Mutating a minibinder against a bacterial cupin

The target is a bacterial Cupin 2 conserved barrel domain-containing protein: MSAHMSVFAPRTYKKGHRHGPGRAILIPKGEGYSLMWKEGEEKVVVRWQEGSMFVPPNRWFHQHFNVGAEPARYLAIHPPIQLNGYTEKVVNKNDQVEYVDEDPSIRAMFESELGQRGLKTLMPDEVYTDPDFAWR

The starting minibinder is: GDREQVRLNRFLSKAVGRYLKSKNPEPEVEYVVEGFKNFDREVVRRVLRLMIRAHREMIKEMRERGEKEIVRDIRRLLRFAEELLKRLNQ

A model of the two together, with the target as the first chain:
């Protein structure tokens, strides 16, 4: 079993993706929500805070959103079995949703959630128009 | 099924929040175990076992990185998950 820790900046979110079974998600620090969905179906919102733990279903898309003013940490545990989506690198492009290809409701919800907290997004505008955008 | 697992994820996320804020954790454990009756017992068992393994692996990783505060917090959550599984099996 392998473990990966991600830290992502306040008021940002990472691309949605799906992978094989067994990823457990732990939130040691932060506040936010995740979207989970089976392709072609409605997205389910799972709200989380420091201490939360959850397991997205096998091969469902999932996407994590930091609506806090501080960096968030999330910890992912993977089985050692190599399947599409178990690595940090997405092998099949259909298993990752690029920002430019997202359902517009994803950005809209994120900005609404931040607005309710008196915060503005820190997502650069070019993530939504530049398919080659890369985080530094 | 998978939708039940997602509903369980929502329930557990709330439950952890309540547990971490509680002065007396025993009523929170009882509340959660009672709530598990609204889910498929085998789905609950599988999720708890996975979360226990995940917490143990994460403790090892965070200790190696010198993250003492995170290790302490994960240990508390590990004990919570272990107690939930123990009570589920009673």
């Amino acid at each position: 079993m392998s473990a990966h820790m991600s830290v992502f900046a306040p008021r940002t979110y990472k691309k949605g993706h799906r992978h094989g079974p067994g990823r457990a998600i732990l939130i040691p620090k932060g506040e936010g929500y995740s979207l989970m969905w089976k392709e072609g179906e409605e997205k389910v919102v799972v709200r989380w805070q420091e201490g939360s733990m959850f397991v997205p279903p096998n091969r469902w898309f999932h996407q994590h959103f930091n609506v806090g003013a501080e960096p968030a940490r999330y910890l992912a545990i993977h089985p050692p079995i190599q399947l599409n989506g178990y690595t940090e690198k997405v092998v099949n492009k259909n298993d990752q949703v690029e920002y430019v290809d997202e359902d517009p409701s994803i950005r809209a919800m994120f900005e609404s959630e931040l607005g309710q907290r008196g915060l503005k997004t820190l997502m650069p505008d070019e993530v939504y128009t530049d398919p080659d955008f890369a985080w530094r | 099924g998978d939708r039940e697992q997602v509903r369980l994820n929502r329930f557990l996320s709330k439950a952890v929040g309540r547990y971490l804020k509680s002065k007396n954790p025993e009523p929170e454990v009882e509340y959660v175990v009672e709530g598990f009756k609204n889910f498929d017992r085998e789905v609950v068992r599988r999720v708890l076992r996975l979360m226990i393994r995940a917490h143990r692996e994460m403790i090892k990783e965070m200790r190696e990185r010198g993250e003492k505060e995170i290790v302490r917090d994960i240990r508390r959550l590990l004990r919570f998950a272990e107690e939930l599984l123990k009570r589920l099996n009673q």

All structures here are computed, and every verdict on binding is a prediction drawn from a modelled interface, not a measurement.

1. Q: In the binder's first helix, Ser13 hydrogen-bonds to the target's Arg47, Gln49 and Ser52. In its third, Met58 rests on the target's Leu26, Leu75 and Ile77. Does glutamate in place of Ser13, with glycine in place of Met58, strengthen or weaken the complex?

A: It is predicted to weaken it, and no reliable bound arrangement emerges. Glutamate may be too long for serine's niche, while glycine strips away a hydrophobic side chain and can loosen a helix. Either could be responsible.

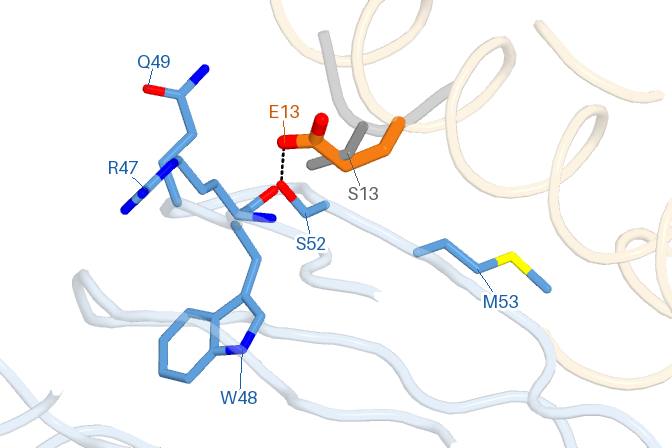
Glutamate in place of Ser13 near the target's Arg47, Gln49 and Ser52, with the old side chain gray, the new one orange and target residues blue. Throughout, dashed lines are the polar contacts of just the one model drawn; some don't hold up in repeat predictions, and the text doesn't count them.

2. Q: The binder's loop residue Glu67 forms a salt bridge with the target's Arg73. True or false: compared with the parent sequence, aspartate in place of Glu67 changes binding very little.

A: True, as modelled. The shorter acid still pairs with Arg73, which probably explains the tie, and the binder's Arg10 picks up a contact with the target's Val44. The parent sequence stays.

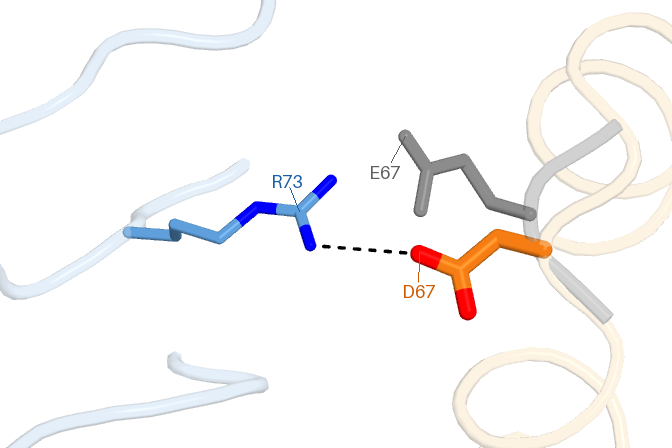
Aspartate in place of Glu67, with the target's Arg73.

3. Q: The binder's Arg3, in helix 1, pairs with the target's Glu41 and lies against Trp60. Its Glu57, in helix 3, touches the target's Ile77. Is lysine in place of Arg3, with proline in place of Glu57, a gain-of-binding mutant?

A: No, it loses predicted binding and has no convincing docked position. Lysine keeps the charge, so the likelier culprit is proline, which interrupts a helix's backbone hydrogen bonds. Neither is tested alone.

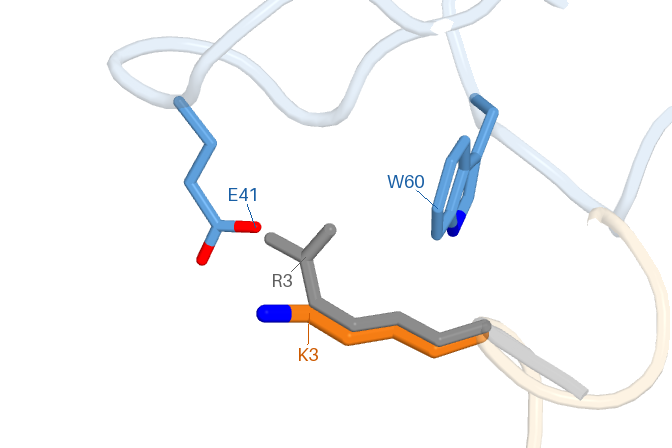
Lysine in place of Arg3, with the target's Glu41 and Trp60.

4. Q: Asn9, in the binder's helix 1, sits against the target's Phe54 and Val55 and hydrogen-bonds to the Val55 backbone. Would valine in place of Asn9 make a stronger or weaker candidate?

A: Weaker, the prediction suggests, with the binder's placement now uncertain. Valine's side chain cannot hydrogen-bond, so it may leave a backbone group of the target covered but unpartnered.

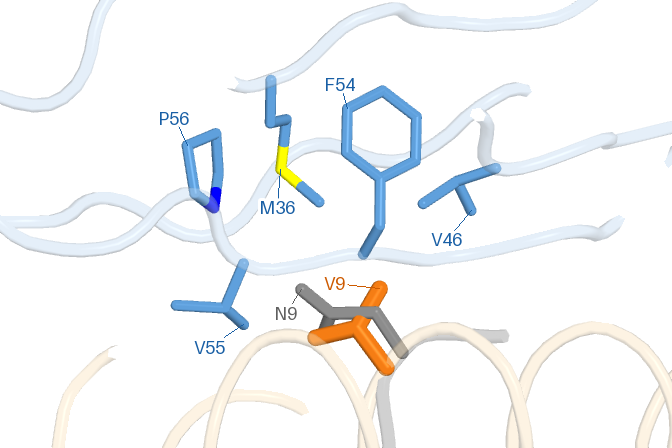
Valine in place of Asn9, with the target's Phe54 and Val55.

5. Q: Met62, in the binder's helix 3, leans on the target's Met5. Does tyrosine in place of Met62 strengthen or weaken the complex?

A: It weakens the modelled complex, which no longer settles into a trustworthy arrangement. A rigid ring may not fit where flexible methionine does.

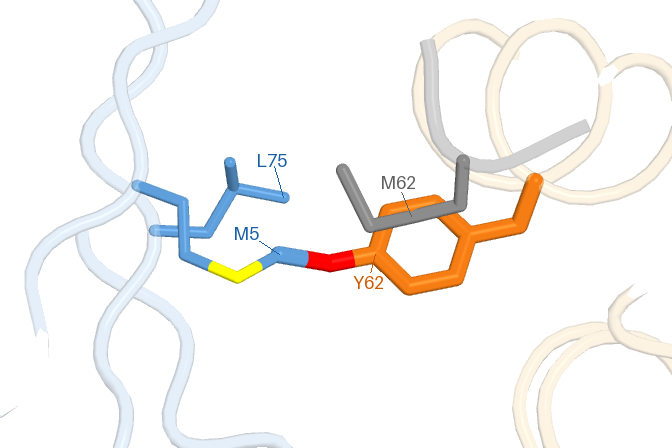
Tyrosine in place of Met62, with the target's Met5 and Leu75.

6. Q: Consider again the salt bridge from the binder's Glu67 to the target's Arg73. True or false: serine in place of Glu67 changes binding very little.

A: False; predicted binding deteriorates, and the docking becomes doubtful. Since aspartate is tolerated and serine is not, the negative charge seems to be what matters.

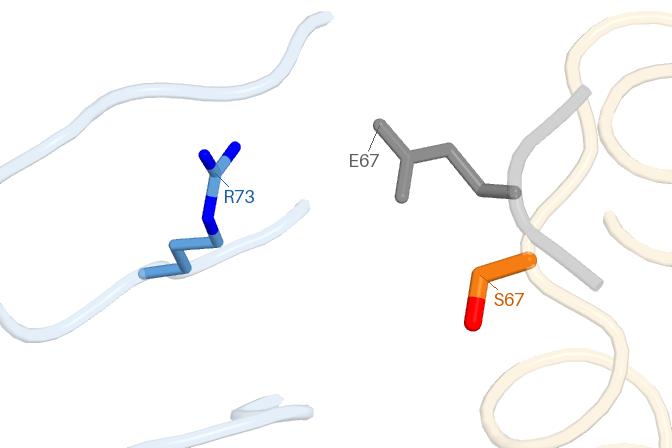
Serine in place of Glu67, with the target's Arg73.

7. Q: The binder's Glu61, in helix 3, grazes the target's Ala3, while Glu67 pairs with the target's Arg73. Is lysine in place of Glu61, with tyrosine in place of Glu67, a gain-of-binding mutant?

A: No, it is expected to lose binding, and it cannot be placed with confidence. Removing the acid at 67 could be enough, as with serine, so the effect of lysine remains unknown.

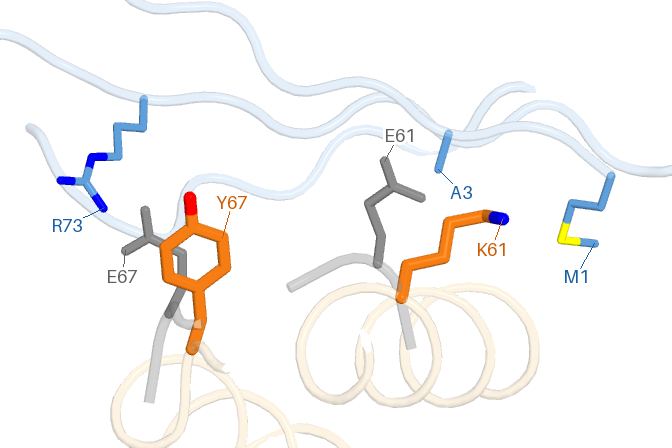
Lysine in place of Glu61 and tyrosine in place of Glu67, with the target's Met1, Ala3 and Arg73.

8. Q: The binder's Val47, in helix 3, makes no lasting contact with the target. Its Asp73, in helix 4, lies near the target's similarly charged Glu50. Would leucine in place of both Val47 and Asp73 make a stronger or weaker candidate?

A: Much stronger, by prediction. Leu73 nestles against the target's Pro28 and Glu50, and Leu47 just reaches Val55. Trading charge repulsion for hydrophobic contact plausibly drives the gain, though the two mutations are not separated. This mutant becomes the parent sequence.

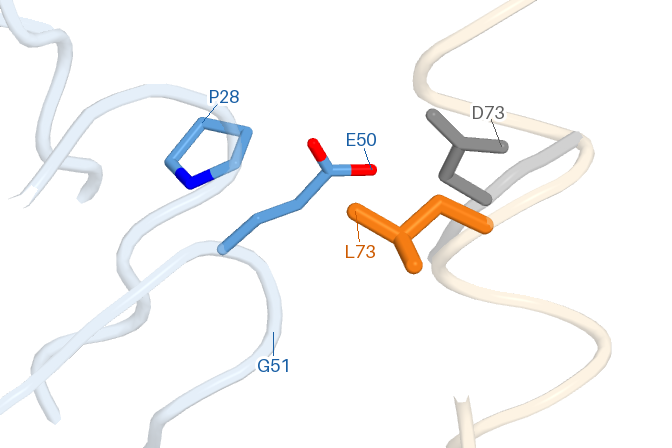
Leucine in place of Asp73, with the target's Pro28, Glu50 and Gly51.

9. Q: The binder's Asp2, in helix 1, touches the target's Pro57 and Trp60 and hydrogen-bonds to the latter. Glu67 still pairs with the target's Arg73. Does methionine in place of Asp2, with glutamine in place of Glu67, strengthen or weaken the complex?

A: It weakens it in the prediction. Met2 touches the target's Pro57, Asn58 and Trp60 but lacks the hydrogen bond. Gln67 only brushes Arg73, and the binder's Met62 leaves the target's Leu75. Losing either polar interaction could account for the decline.

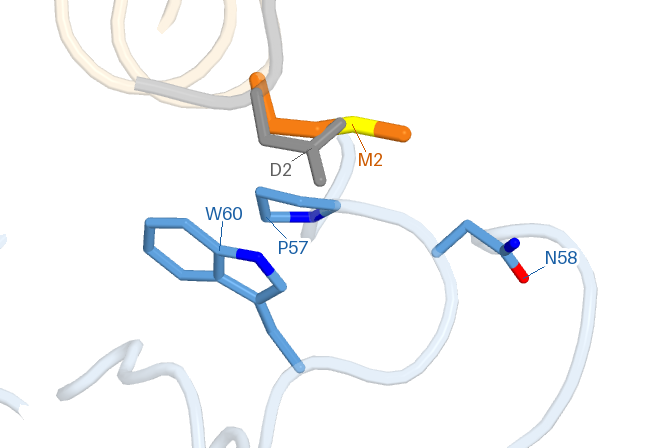
Methionine in place of Asp2, with the target's Pro57, Asn58 and Trp60.

10. Q: In the binder's helix 1, Arg3 engages the target's Glu41 and Trp60, and Val6 sits against Val44, Pro57 and Trp60. True or false: alanine in place of both Arg3 and Val6 changes binding very little.

A: False; predicted binding improves. Ala6 keeps valine's partners, Ala3 skims Trp60, and the binder's Leu73 gains the target's Gly51. Yet the Glu41 salt bridge, Asp2's hydrogen bond and Arg10's packing against the target's Val46 are lost, so contacts hardly explain the gain. Small, helix-favoring alanines may simply seat the helix better. Both are carried forward.

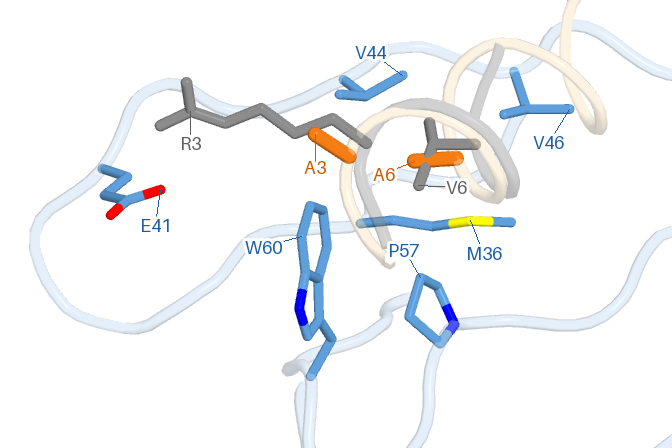
Alanine in place of Val6 and Arg3, with the target's Glu41, Val44, Pro57 and Trp60.

11. Q: Leu50, in the binder's helix 3, now lies against the target's Val55 and Pro79. Is glycine in place of Leu50 a gain-of-binding mutant?

A: No, it loses a great deal of predicted binding. Gly50 holds no stable contact with the target, and it probably both leaves a hydrophobic gap and destabilizes the helix.

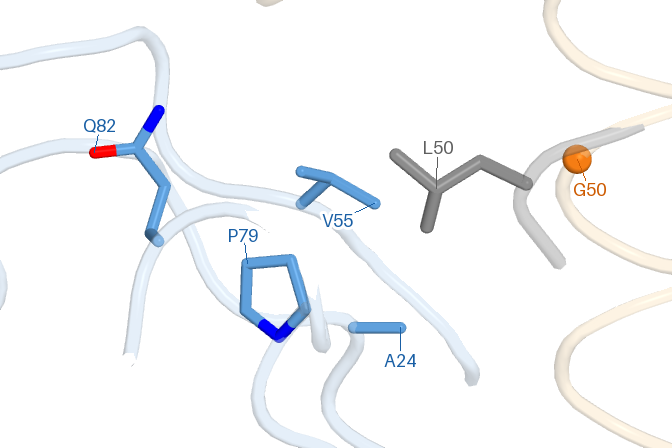
Glycine in place of Leu50, with the target's Val55 and Pro79.

12. Q: The binder's Glu61 now rests on the target's Ala3, and its Leu77, in helix 4, covers the target's Gly51. Would tyrosine in place of Glu61, with histidine in place of Leu77, make a stronger or weaker candidate?

A: Far weaker, as computed, with no dependable model of the complex. Polar histidine may sit poorly on the flat surface at Gly51, but this mutant alone cannot assign blame.

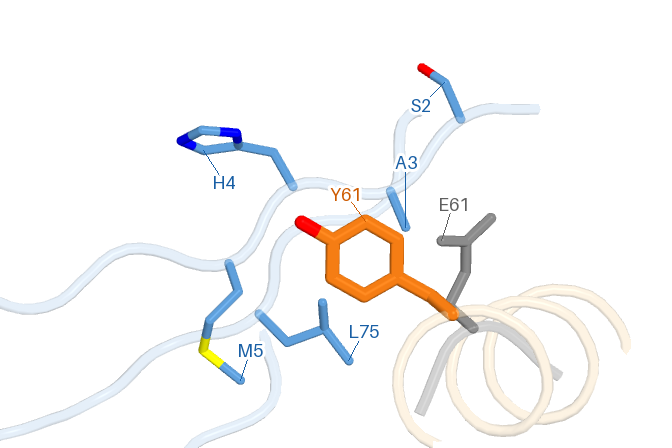
Tyrosine in place of Glu61, with the target's Ala3, His4 and Leu75.

13. Q: In the binder's helix 1, Gln5 hydrogen-bonds to the backbone of the target's Val55 and touches Pro57, while Val16 rests on the target's Gly51. Does tryptophan in place of Gln5, with asparagine in place of Val16, strengthen or weaken the complex?

A: It is modelled to weaken it. Trp5 keeps those interactions and also leans on Val55, and Asn16 hydrogen-bonds to the Gly51 backbone. However, amid other rearrangements, the binder's Ser13 loses its bonds to the target's Arg47 and Gln49. The new contacts may come at the price of shifting the helix.

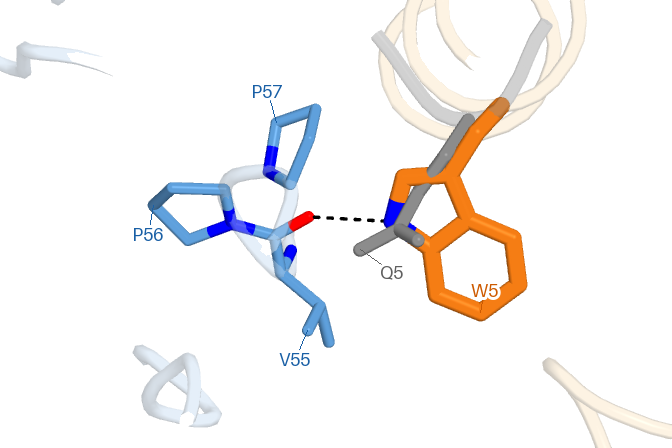
Tryptophan in place of Gln5, with the target's Val55, Pro56 and Pro57.

14. Q: Ile74, in the binder's helix 4, fits against the target's Leu26. True or false: leucine in place of Ile74 changes binding very little.

A: False; binding is expected to deteriorate. Leu74 scarcely reaches Leu26, and the binder's Glu61 loses the target's Ala3. The two side chains are isomers, so shape seems to matter here beyond hydrophobicity.

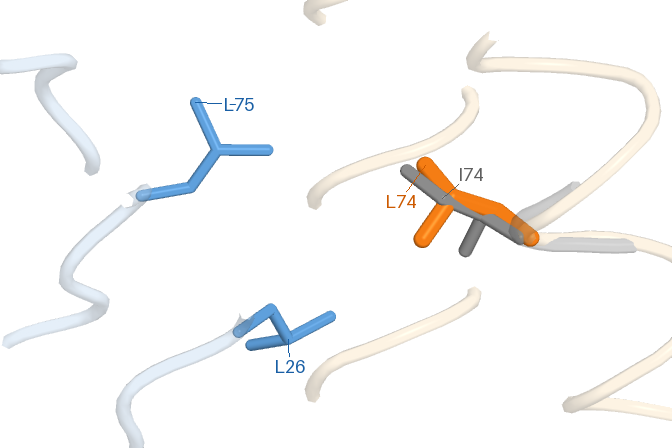
Leucine in place of Ile74, with the target's Leu26 and Leu75.

15. Q: In the parent sequence, Glu61 touches the target's Ala3. Is tyrosine in place of Glu61, on its own, a gain-of-binding mutant?

A: Yes, it gains predicted binding and becomes the parent sequence. The ring spreads over the target's Ala3, His4 and Leu75, probably burying more surface than glutamate does. This points to histidine at 77 as the trouble in mutant 12.

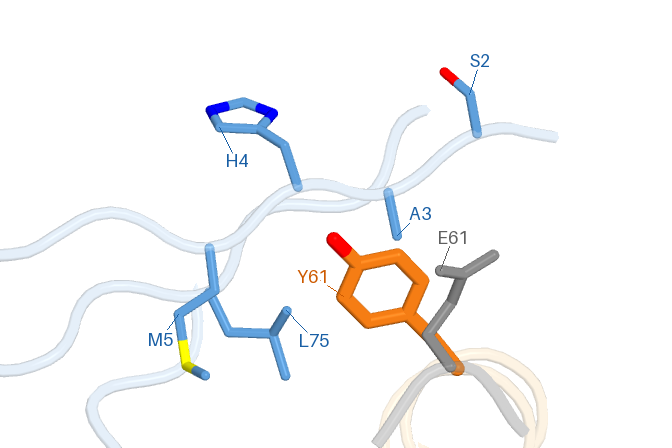
Tyrosine in place of Glu61, with the target's Ala3, His4 and Leu75.

16. Q: The binder's Ala3 touches the target's Trp60, and its His55, in helix 3, touches the target's Met53. Would methionine in place of Ala3, with phenylalanine in place of His55, make a stronger or weaker candidate?

A: Weaker, according to the prediction. Met3 adds the target's Val44 and Phe55 retains Met53, but the binder's Ala54 and Met58 lose Met53 and its Asn9 loses Val46. Extra bulk at either site may prop the surfaces apart.

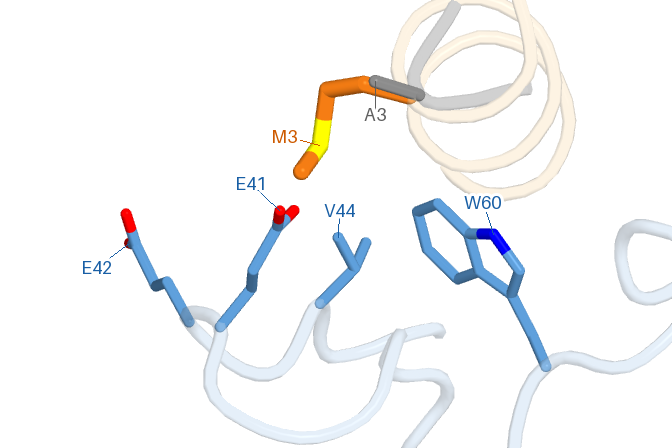
Methionine in place of Ala3, with the target's Val44 and Trp60.

17. Q: Arg10, in the binder's helix 1, only grazes the target's strand at Val44, Val45 and Val46. The binder's Leu50 rests on the target's Val55. Does alanine in place of Arg10, with valine in place of Leu50, strengthen or weaken the complex?

A: It strengthens the computed complex. Ala10 settles on Val46, and although Val50 makes only slight contact with Val55, the binder's Met51 now packs there. Its Leu73 leaves the target's Glu50. A small nonpolar residue plausibly suits the valine-rich strand, and valine at 50, unlike glycine, retains some hydrophobic bulk. Credit cannot be divided, and both mutations join the parent sequence.

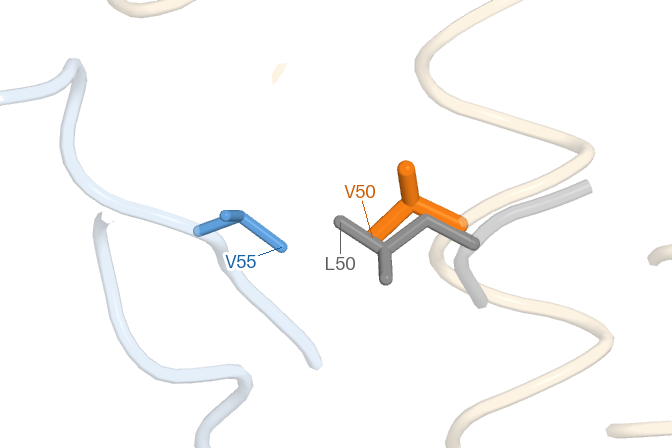
Valine in place of Leu50, with the target's Val55.

18. Q: The binder's Ala10 sits on the target's Val46, and its Leu47 now packs against the target's Val55. True or false: arginine in place of Ala10, with serine in place of Leu47, changes binding very little.

A: False; predicted binding deteriorates sharply, and no credible bound arrangement remains. Earlier parent sequences accommodate Arg10, so suspicion falls more on polar serine at a hydrophobic site, though it is not tested alone.

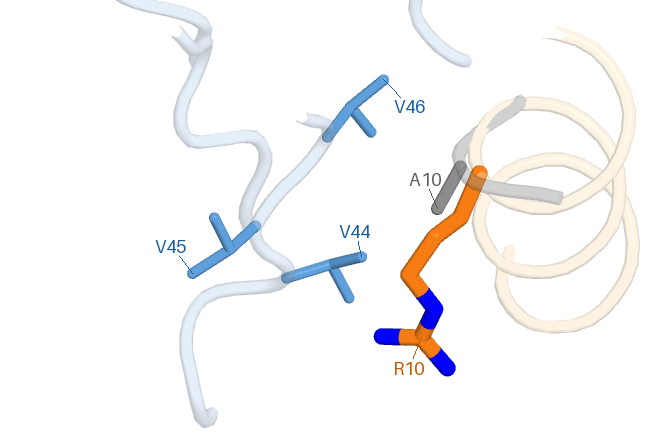
Arginine in place of Ala10, with the target's Val44, Val45 and Val46.

The best design is mutant 17, predicted to bind far better than the start and with a confidently modelled interface. It carries the new residues Ala3, Ala6, Ala10, Leu47, Val50, Tyr61 and Leu73: GDAEQARLNAFLSKAVGRYLKSKNPEPEVEYVVEGFKNFDREVVRRLLRVMIRAHREMIKYMRERGEKEIVRLIRRLLRFAEELLKRLNQ

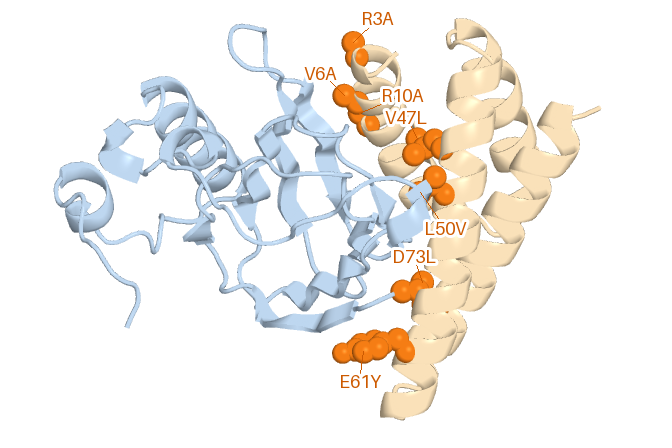
The whole final complex, with the target pale blue, the binder pale orange and side chains that differ from the start as orange spheres.

What, then, does this target want? Along the binder's helix 1, the predictions favor small residues at 3, 6 and 10, facing the target's Trp60, Pro57, Val44 and Val46. They also favor keeping the hydrogen bonds from Gln5, Asn9 and Ser13, with the clearest evidence for Asn9.

On helices 3 and 4 they favor well-fitted, largely hydrophobic side chains. Binder positions 47, 50 and 51 face the target's Val55, Met58 spans Leu26, Met53, Leu75 and Ile77, and Tyr61 covers Ala3, His4 and Leu75. The binder's Met62, Leu73, Ile74 and Leu77 meet the target's Met5, Pro28, Leu26 and Gly51, respectively. Loop position 67 does best with an acid opposite the target's Arg73.

The predictions argue against glycine or proline in helix 3, tyrosine at 62 and leucine at 74. With less certainty, because those mutations come in pairs, they also disfavor an acid at 73 beside the target's Glu50, polar residues at 47 or 77, and added bulk at 3 or 55.